The target is a thioredoxin family protein from Pseudoxanthomonas, possibly a single domain of it. The binder, an antibody Fv, meets a site formed by helices and adjoining loops. Binding effects here are all predictions, drawn from structures that are computed rather than measured.

Target: MKKLSSLATMLAACVFAAACSPNVQADPVQPTQTRPAPMAPDFKGIDNWINSSPKNLQDLRGKVVLVEFWTYSCINCVRVMPHVKQWHAKYKDQGLVVIGVHTPEYGYEKKLSNLRAAVQRLGITYPVAQDNGYETWNAYGNRYWPAMYLIDQQGRIVYQHFGEGQYEETEAMIRTLLSSGSVSQRPATSR

Starting design: VH: QVQLKESGPGLVQPSQTLSLTCTVSGFSLTKYMVNWVRQATGRGLEWMGGVLAQGIPSYNSALKSRLTITRDTSKSQVFLKMHSLQSEDTATYYCARFYYTNGPQGEMKAAWGQGTTVTVSS VL: DIQMTQSPASLSASLGETVTIECRASEDIRKYVAWYQQKPGKSPQLLIYNANKLHTGVPSRFSGSGSGTQYSLKINSLQSEDVASYFCQHPNIWSTTFGGGTKLELK

Structure prediction before any mutation:
């Protein structure tokens, strides 16, 4: 009976399909709140870096890292950018590292010369990682332009936001993370 | 009520500088890009450039050597200056706003001015 | 920069016919194509956005299709008020590009 096995499989699939109902309760959030936040994926398959040498998250332990996925022809990304630039300027000496992961939407956005020109036009001074192959985008499971991920001093993603808006909440999270790390940055060994 | 209105001289001489004004209402220049687009009689539309919500200009590469776009956000005005006019610059000049309500996945909106005709003639 | 190549440049058709206007992008533009109607002496008006989405208030006899580099505007059951020029556009804050246009006339 192969047909009986297929029917049993279909019945099991129907049970799982019912679990996908949008009227399912929100309790799945509570199990994730009792677990450590997931480790942020590293930067993978970066073609070129602009405004810095190559970075990796292991070397950024002890820093708060804001990873922003963007592309230079995206109007929503360009609208968000004054806020990101302001946070970089305001907090870089307090332990914030901003990394703009440029993941192209169009083929012409893959050209390094075009990206360098856009970085200059937009006045971006923080590191930019060229993600033409989508490897970093896919490692984060990202689906949006713009998207922001805040990574704590231990390398865990603790906050994320997709699209425009939520600037006050994002900045408040940056300050909270920076405050929690300031005591651990005072090594008695400096001399 | 989103509105855009072009104004400026209708007749200019070759080699002179064109100066046009786009006056907008119903939206803030600090939130929306405004574009300049021209159309010679019986011809297609040519995007000339625009000014982004942050005040950063964007130019058609073919025109940028003689084109300057600026704005005054307090007066809700966008300005176009184009140097070294020639007869092929005779056109109707439009200002326009193109945008998506929720980014590229959202609804696109477009608003155009009525246009102003500029003739470049000796 | 993206080039938009529009064809035909002019088109003559009878009332009640279905007409199709083509637009080809020089590379994949992911359906970010708008179509405009411009009646004589008037400003362009948006018909279609994102390749196939009808702008509010546009008659349903207008439709758009396509993906990648190939896009089309179709007018079913042509009416006299459809006499106009039609343009495709790839909107881009750094380099917006229009097709060359199609002038539609009645036979």
């Amino acid at each position: 009976m192969k047909k009986l096995s297929s029917l049993a499989t279909m019945l099991a699939a129907c049970v799982f399909a019912a679990a996908c109902s949008p009227n399912v309760q929100a309790d799945p959030v509570q199990p994730t709140q009792t677990r450590p936040a997931p480790m942020a994926p590293d930067f993978k398959g970066i073609d070129n870096w602009i405004n810095s040498s190559p970075k990796n998250l292991q070397d950024l332990r002890g820093k708060v890292v804001l990873v922003e996925f963007w592309t230079y022809s995206c109007i929503n990304c360009v609208r968000v950018m004054p806020h990101v630039k302001q946070w970089h300027a305001k907090y870089k000496d307090q332990g914030l590292v901003v990394i703009g992961v440029h993941t192209p939407e169009y083929g012409y956005e893959k050209k390094l010369s075009n990206l360098r020109a856009a970085v200059q036009r937009l006045g971006i001074t923080y590191p930019v990682a060229q993600d033409n192959g989508y490897e970093t985008w896919n490692a984060y499971g990202n689906r949006y332009w713009p998207a922001m991920y805040l990574i704590d001093q231990q390398g865990r993603i603790v906050y994320q936001h997709f699209g425009e808006g939520q600037y006050e909440e994002t900045e408040a999270m940056i300050r909270t993370l920076l405050s929690s790390g300031s005591v651990s940055q005072r090594p008695a060994t400096s001399r | 009520q989103v509105q855009l209105k072009e104004s400026g001289p209708g007749l200019v001489q070759p080699s002179q500088t064109l100066s046009l004004t786009c006056t907008v209402s119903g939206f803030s220049l600090t939130k929306y890009m405004v574009n300049w687009v021209r159309q010679a009689t019986g011809r297609g539309l040519e995007w000339m450039g625009g000014v982004l919500a942050q005040g950063i200009p964007s130019y058609n590469s073919a025109l940028k050597s003689r084109l300057t776009i600026t704005r005054d956000t307090s007066k809700s005005q966008v300005f176009l200056k184009m140097h070294s006019l020639q007869s092929e610059d005779t056109a109707t000049y439009y200002c326009a706003r193109f945008y998506y309500t929720n980014g590229p996945q959202g609804e696109m909106k477009a608003a155009w001015g009525q246009g102003t005709t500029v003739t470049v003639s000796s | 920069d993206i080039q938009m190549t529009q064809s035909p440049a002019s088109l003559s058709a009878s009332l009640g016919e279905t007409v199709t206007i083509e637009c080809r992008a020089s590379e994949d533009i992911r359906k970010y194509v708008a179509w405009y109607q411009q009646k004589p002496g008037k400003s362009p008006q948006l018909l279609i956005y994102n390749a196939n989405k009808l702008h509010t208030g546009v008659p349903s006899r207008f439709s758009g299709s396509g993906s990648g580099t190939q896009y089309s505007l179709k007018i079913n059951s042509l009416q006299s008020e459809d006499v106009a020029s039609y343009f495709c556009q790839h909107p881009n804050i750094w380099s917006t590009t229009f097709g060359g246009g199609t002038k539609l006339e009645l036979k």

Numbering is sequential along each chain. Binder residues carry VH or VL, and all others belong to the target. Initially, VL faces Tyr72, Ser73 and the loop leading from Glu105 to Tyr108, while VH approaches Val78 and Arg79. Each trial alters the parent, the best design so far.

Trial 1 combines VH M33E + N102D with VL N52D + N92D. Only VL Asn92 has steady contacts, hydrogen bonds to Ser73 and Tyr108. The variant ranks far lower and yields no reliable model of the complex. The added negative charge may be poorly tolerated, but no single change can be blamed.

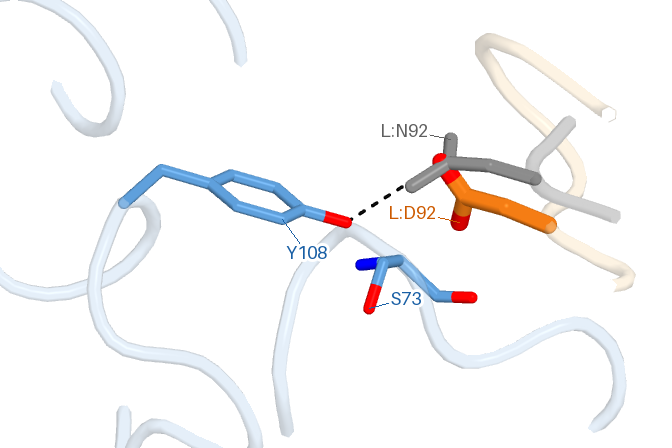
VL N92D beside Ser73 and Tyr108, with the old side chain gray, the new one orange and target residues blue. In every panel, a dashed line is a polar contact in that particular model; some don't hold up in repeat predictions, and the text doesn't count them.

Trial 2 makes VH Q54I in CDR-H2, where the glutamine lies against Val78 and Pro82 and hydrogen-bonds to the Val78 backbone. The design comes out ahead in the prediction and becomes the parent. The binder repositions, and isoleucine keeps both neighbors without the hydrogen bond. A nonpolar side chain plausibly suits this nonpolar patch, at least in this background.

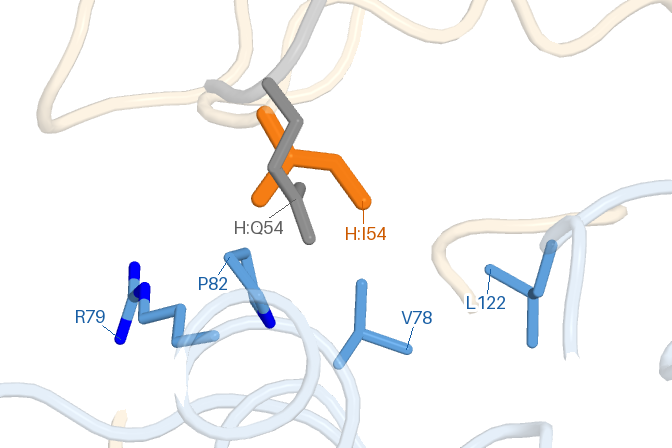
VH Q54I near Val78, Arg79 and Pro82, with the old binder overlaid on the new pose.

Trial 3 pairs VH Y99D with VL N92H. The tyrosine grazes Phe16 and Arg79, and the asparagine bonds to Tyr108. This pair ranks lower. In a shifted pose, VH Asp99 forms a salt bridge with Arg79, and VL His92 touches and hydrogen-bonds to Ser73 and Tyr108. These attractive contacts leave the decline unexplained.

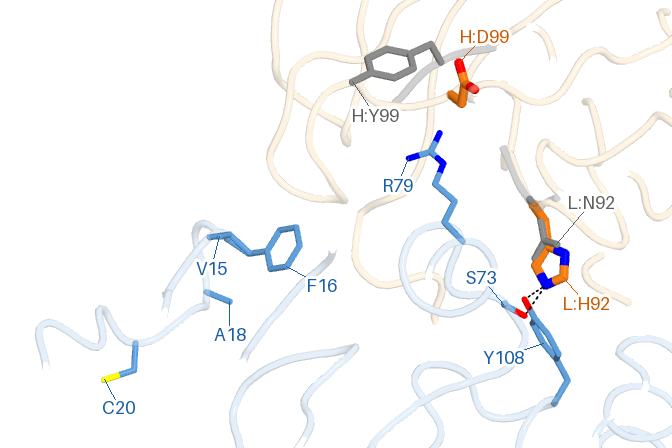
VH Y99D and VL N92H, with Phe16, Ser73, Arg79 and Tyr108.

In trial 4, VH K31E + VL R30V replaces a lysine that brushes Arg79 and an arginine that rests against Glu105. The prediction puts the variant far behind. As the binder moves, VH Glu31 makes a backbone hydrogen bond to Arg79, VL Val30 meets Tyr106, and VL His90 bonds to Tyr108. Removing a positive charge beside Glu105 may contribute, though neither change is isolated.

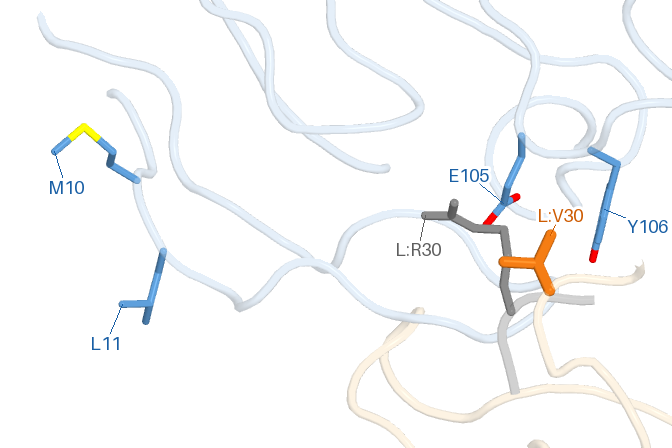
VL R30V beside Glu105 and Tyr106.

Trial 5 introduces VH Y100R + T101I + G103R and VL W94L. In CDR-H3, VH Tyr100 skims Phe16 and Ile75, VH Thr101 touches Ala17, and VH Gly103 has no steady partner. VL Trp94 bonds to the Tyr72 backbone and lies against Tyr72, Ser73, Arg121 and Leu122. The result ranks far lower, with no dependable pose. Leucine lacks tryptophan's broad ring and hydrogen-bond donor, a likely cost, but the new arginines could also clash electrostatically with Arg79.

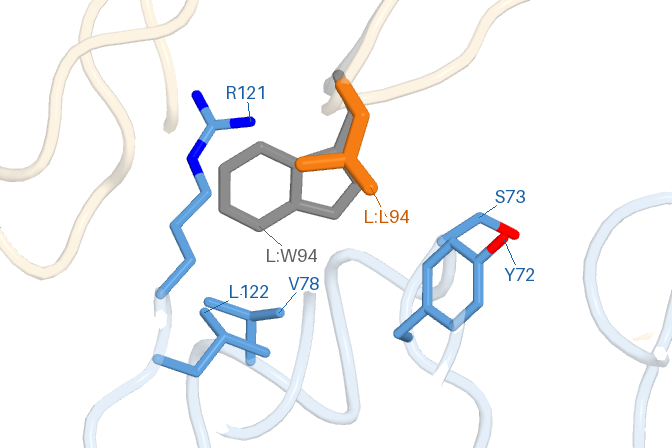
VL W94L among Tyr72, Ser73, Val78, Arg121 and Leu122.

Trial 6, VH L52Q + VL I29V, alters residues in marginal contact with Val78 and Tyr106, respectively. It comes out behind in the prediction. The glutamine finds no steady partner, the valine still grazes Tyr106, and the repositioned binder loses the bond from VL Glu27 to the Tyr108 backbone. The old residues may help support their loops.

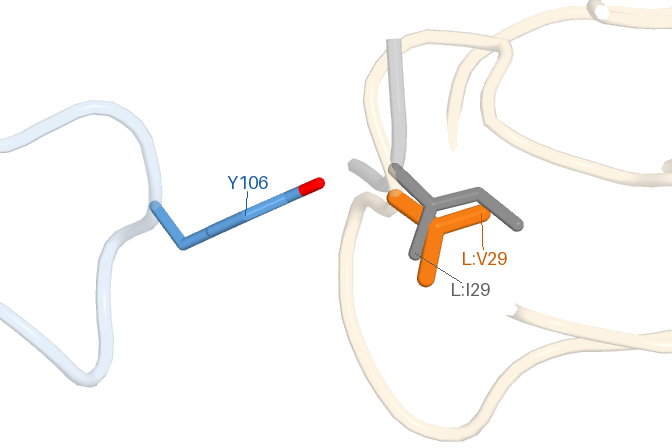
VL I29V next to Tyr106.

Trial 7 joins VH A53E + T101N to VL I29L + N92M. Beforehand, VH Ala53 has no steady contact, VH Thr101 touches Ala17, VL Ile29 brushes Tyr106, and VL Asn92 bonds to Tyr108. The combination ranks higher and is carried forward. In the adjusted pose, VH Glu53 lies along Ile75 and Arg79, forming a salt bridge to the arginine, while VH Asn101 makes a backbone hydrogen bond to Arg79. VL Met92 settles against Ser73 and Tyr106, VL His90 bonds to Tyr108, and VL Leu29 stays peripheral. Charge pairing and flexible nonpolar packing may both help.

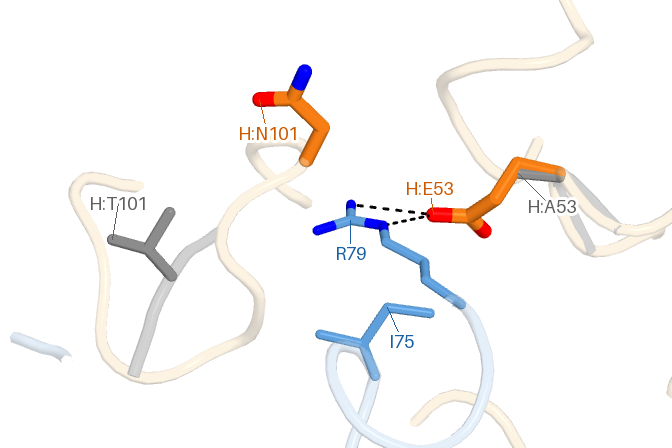
VH T101N and A53E near Ile75 and Arg79, with the old binder overlaid on the new pose.

Trial 8, VH N101G, removes the side chain of the residue that makes that backbone bond to Arg79. The ranking is essentially unchanged, and the parent stays. Glycine only grazes Arg79, while VL Ile93 gains contact with Ser73. Neither the asparagine side chain nor the bond appears essential.

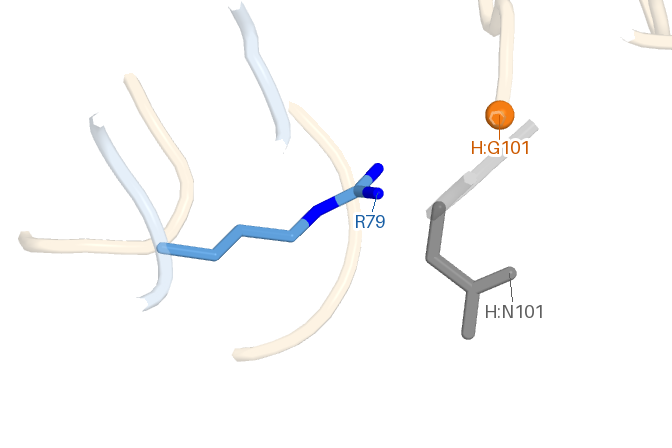
VH N101G near Arg79, with the old binder overlaid on the new pose.

Trial 9 reverses a CDR-L1 charge with VL R30D, where arginine lies against Glu105 and Tyr106. The variant ranks lower. Aspartate hardly reaches either residue, and VL Met92 trades Tyr106 for Tyr108. New hydrogen bonds from VH Asn101 to Asn76 and from VH Asn102 to the Ile75 backbone do not compensate. A short acid probably covers this loop poorly and repels Glu105.

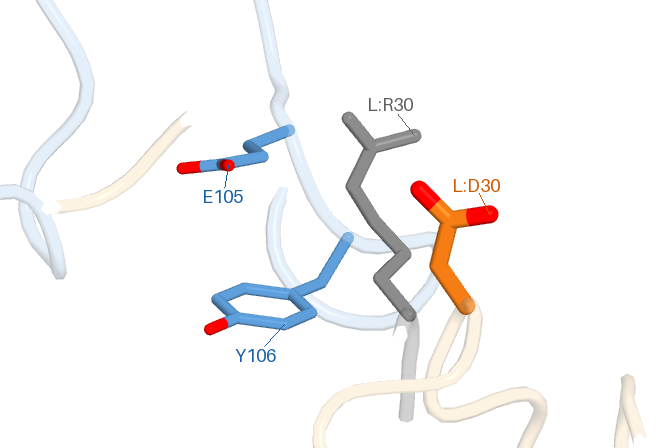
VL R30D beside Glu105 and Tyr106.

Trial 10 applies VH E53A + VL M92N, restoring starting residues in place of the glutamate bridging to Arg79 and the methionine against Ser73 and Tyr106. The design falls behind in the prediction. With the binder displaced, alanine only brushes Arg79, asparagine bonds to Tyr108, and VH Tyr100 meets Ile75. The salt bridge, the methionine packing or both likely contribute to the parent's advantage.

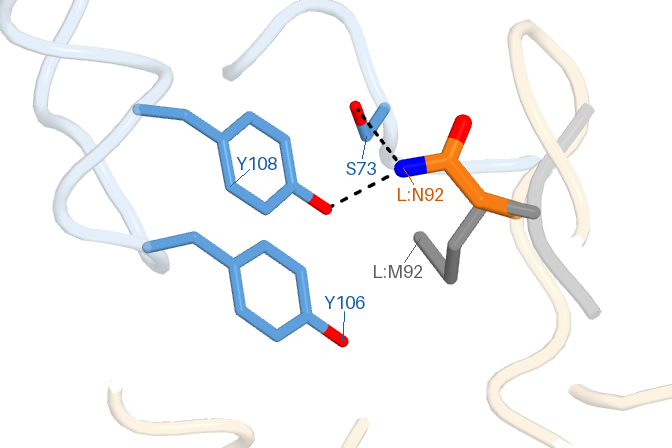
VL M92N with Ser73, Tyr106 and Tyr108.

Trial 11 makes VH N101T alone, at the asparagine bonded to Arg79. It ranks lower. Threonine has no steady contact, and the binder shifts, bringing VH Ile56 against Arg121. Since glycine is tolerated, the branched threonine may restrict the loop's shape.

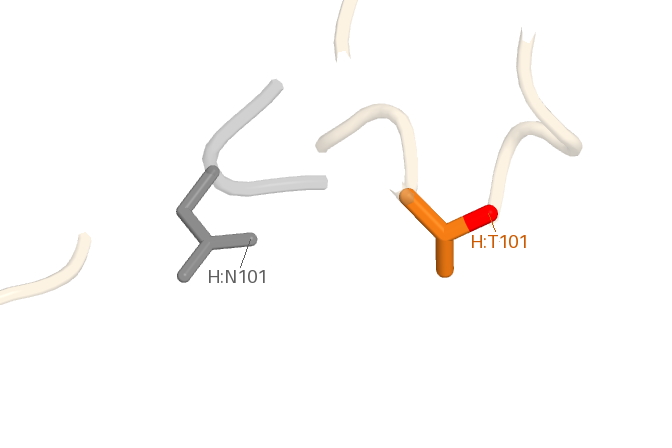
Close-up of VH N101T, with the old binder overlaid on the new pose.

In trial 12, VH Y100F + VL R30G changes a tyrosine that skims Arg79 and the arginine covering Glu105 and Tyr106. The pair comes out behind in the prediction. In an altered pose, phenylalanine grazes Ile75, glycine has no steady partner, and VL Met92 leaves Tyr106. The decline fits a role for the long arginine, although the missing tyrosine hydroxyl may also matter.

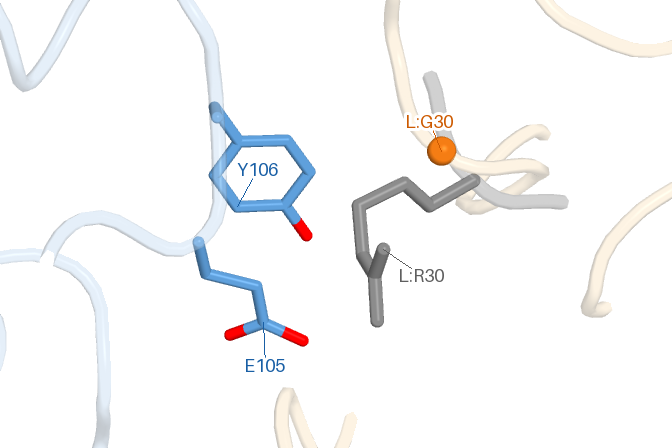
VL R30G near Glu105 and Tyr106.

Trial 13 carries VH E53T + P57Q + N101E + P104I. VH Glu53 and VH Asn101 both engage Arg79, whereas the prolines make no steady contact. The variant ranks far lower, and its placement on the target is uncertain. Threonine cannot form the salt bridge, and replacing prolines may loosen the loops, but these effects cannot be separated.

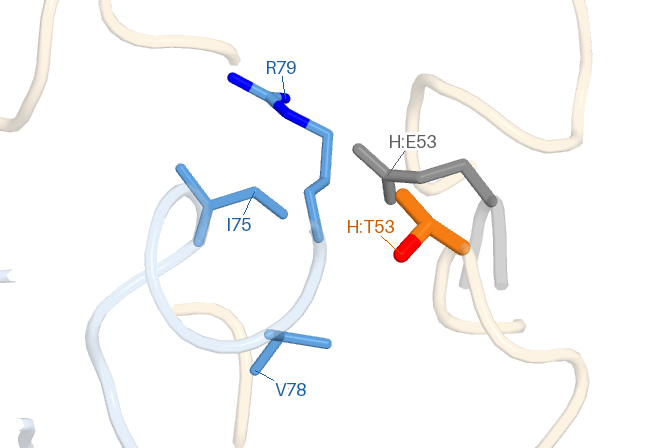
VH E53T near Ile75, Val78 and Arg79.

Trial 14, VH N101D, swaps the asparagine bonded to Arg79 for an acid of similar shape. The prediction places it behind the parent. Aspartate makes no steady target contact, so its charge may favor solvent or disturb the loop instead of pairing with the arginine.

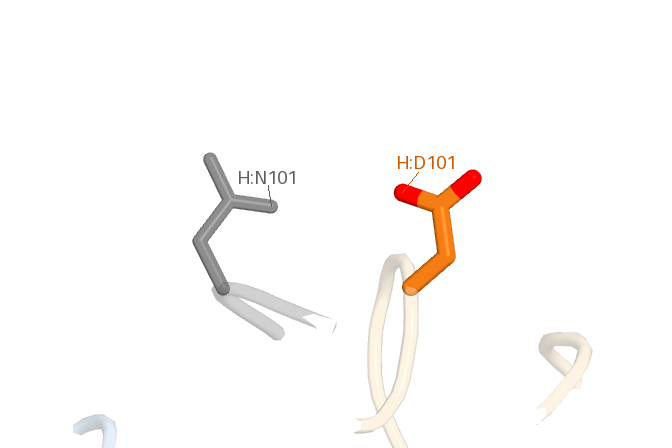
Close-up of VH N101D, with the old binder overlaid on the new pose.

Trial 15 combines VH I54Q with VL S95A. The isoleucine lies against Val78 and Pro82, and the serine has no steady contact. This design ranks higher and is kept. Glutamine just brushes Val78 and Arg79, alanine has no steady partner, and VH Ile56 leaves Leu122, while VL Glu27 gains contact and a backbone hydrogen bond with Gly107. The benefit may be indirect and cannot be assigned to either change, but isoleucine is evidently dispensable in this background.

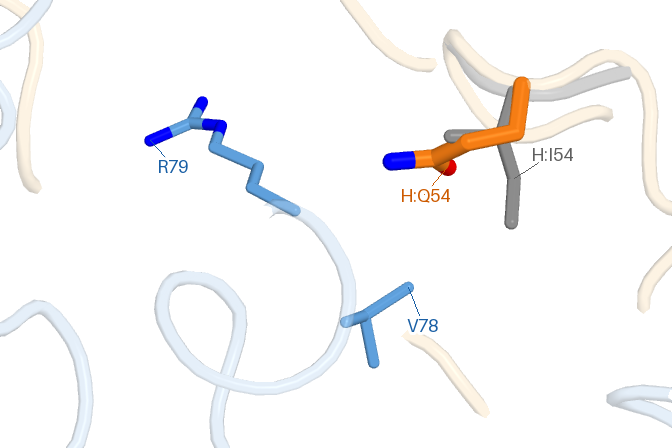
VH I54Q near Val78 and Arg79, with the old binder overlaid on the new pose.

That design is the best overall and ranks far higher than the start, with a confidently predicted interface. It retains VH A53E + T101N and VL I29L + N92M + S95A.

Final design: VH: QVQLKESGPGLVQPSQTLSLTCTVSGFSLTKYMVNWVRQATGRGLEWMGGVLEQGIPSYNSALKSRLTITRDTSKSQVFLKMHSLQSEDTATYYCARFYYNNGPQGEMKAAWGQGTTVTVSS VL: DIQMTQSPASLSASLGETVTIECRASEDLRKYVAWYQQKPGKSPQLLIYNANKLHTGVPSRFSGSGSGTQYSLKINSLQSEDVASYFCQHPMIWATTFGGGTKLELK

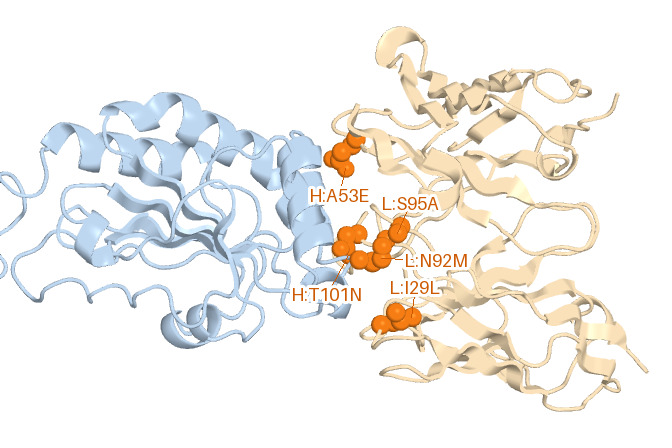
The final complex, with the target pale blue, the binder pale orange and side chains that differ from the start as orange spheres.

The predictions favor a binder that engages Arg79 from VH, with glutamate at VH 53 forming a salt bridge and VH Tyr99 adding a hydrogen bond. Around Glu105 and Tyr106 they favor a long, positive side chain at VL 30, with VL Tyr32, VL His90 and a flexible, nonpolar VL Met92 sharing the Tyr106 ring. VL Glu27 bonds to the Gly107 and Tyr108 backbone, and VL Ile2 and VL His90 also meet Tyr108. VL Ile93 covers Ile75, and the large aromatic VL Trp94 spans Tyr72, Arg121 and Leu122, though neither is tested alone.

At VH 101, the predictions favor asparagine or glycine over threonine or aspartate. They argue against short or acidic residues at VL 30, and against assuming that any acid placed near Arg79 will help.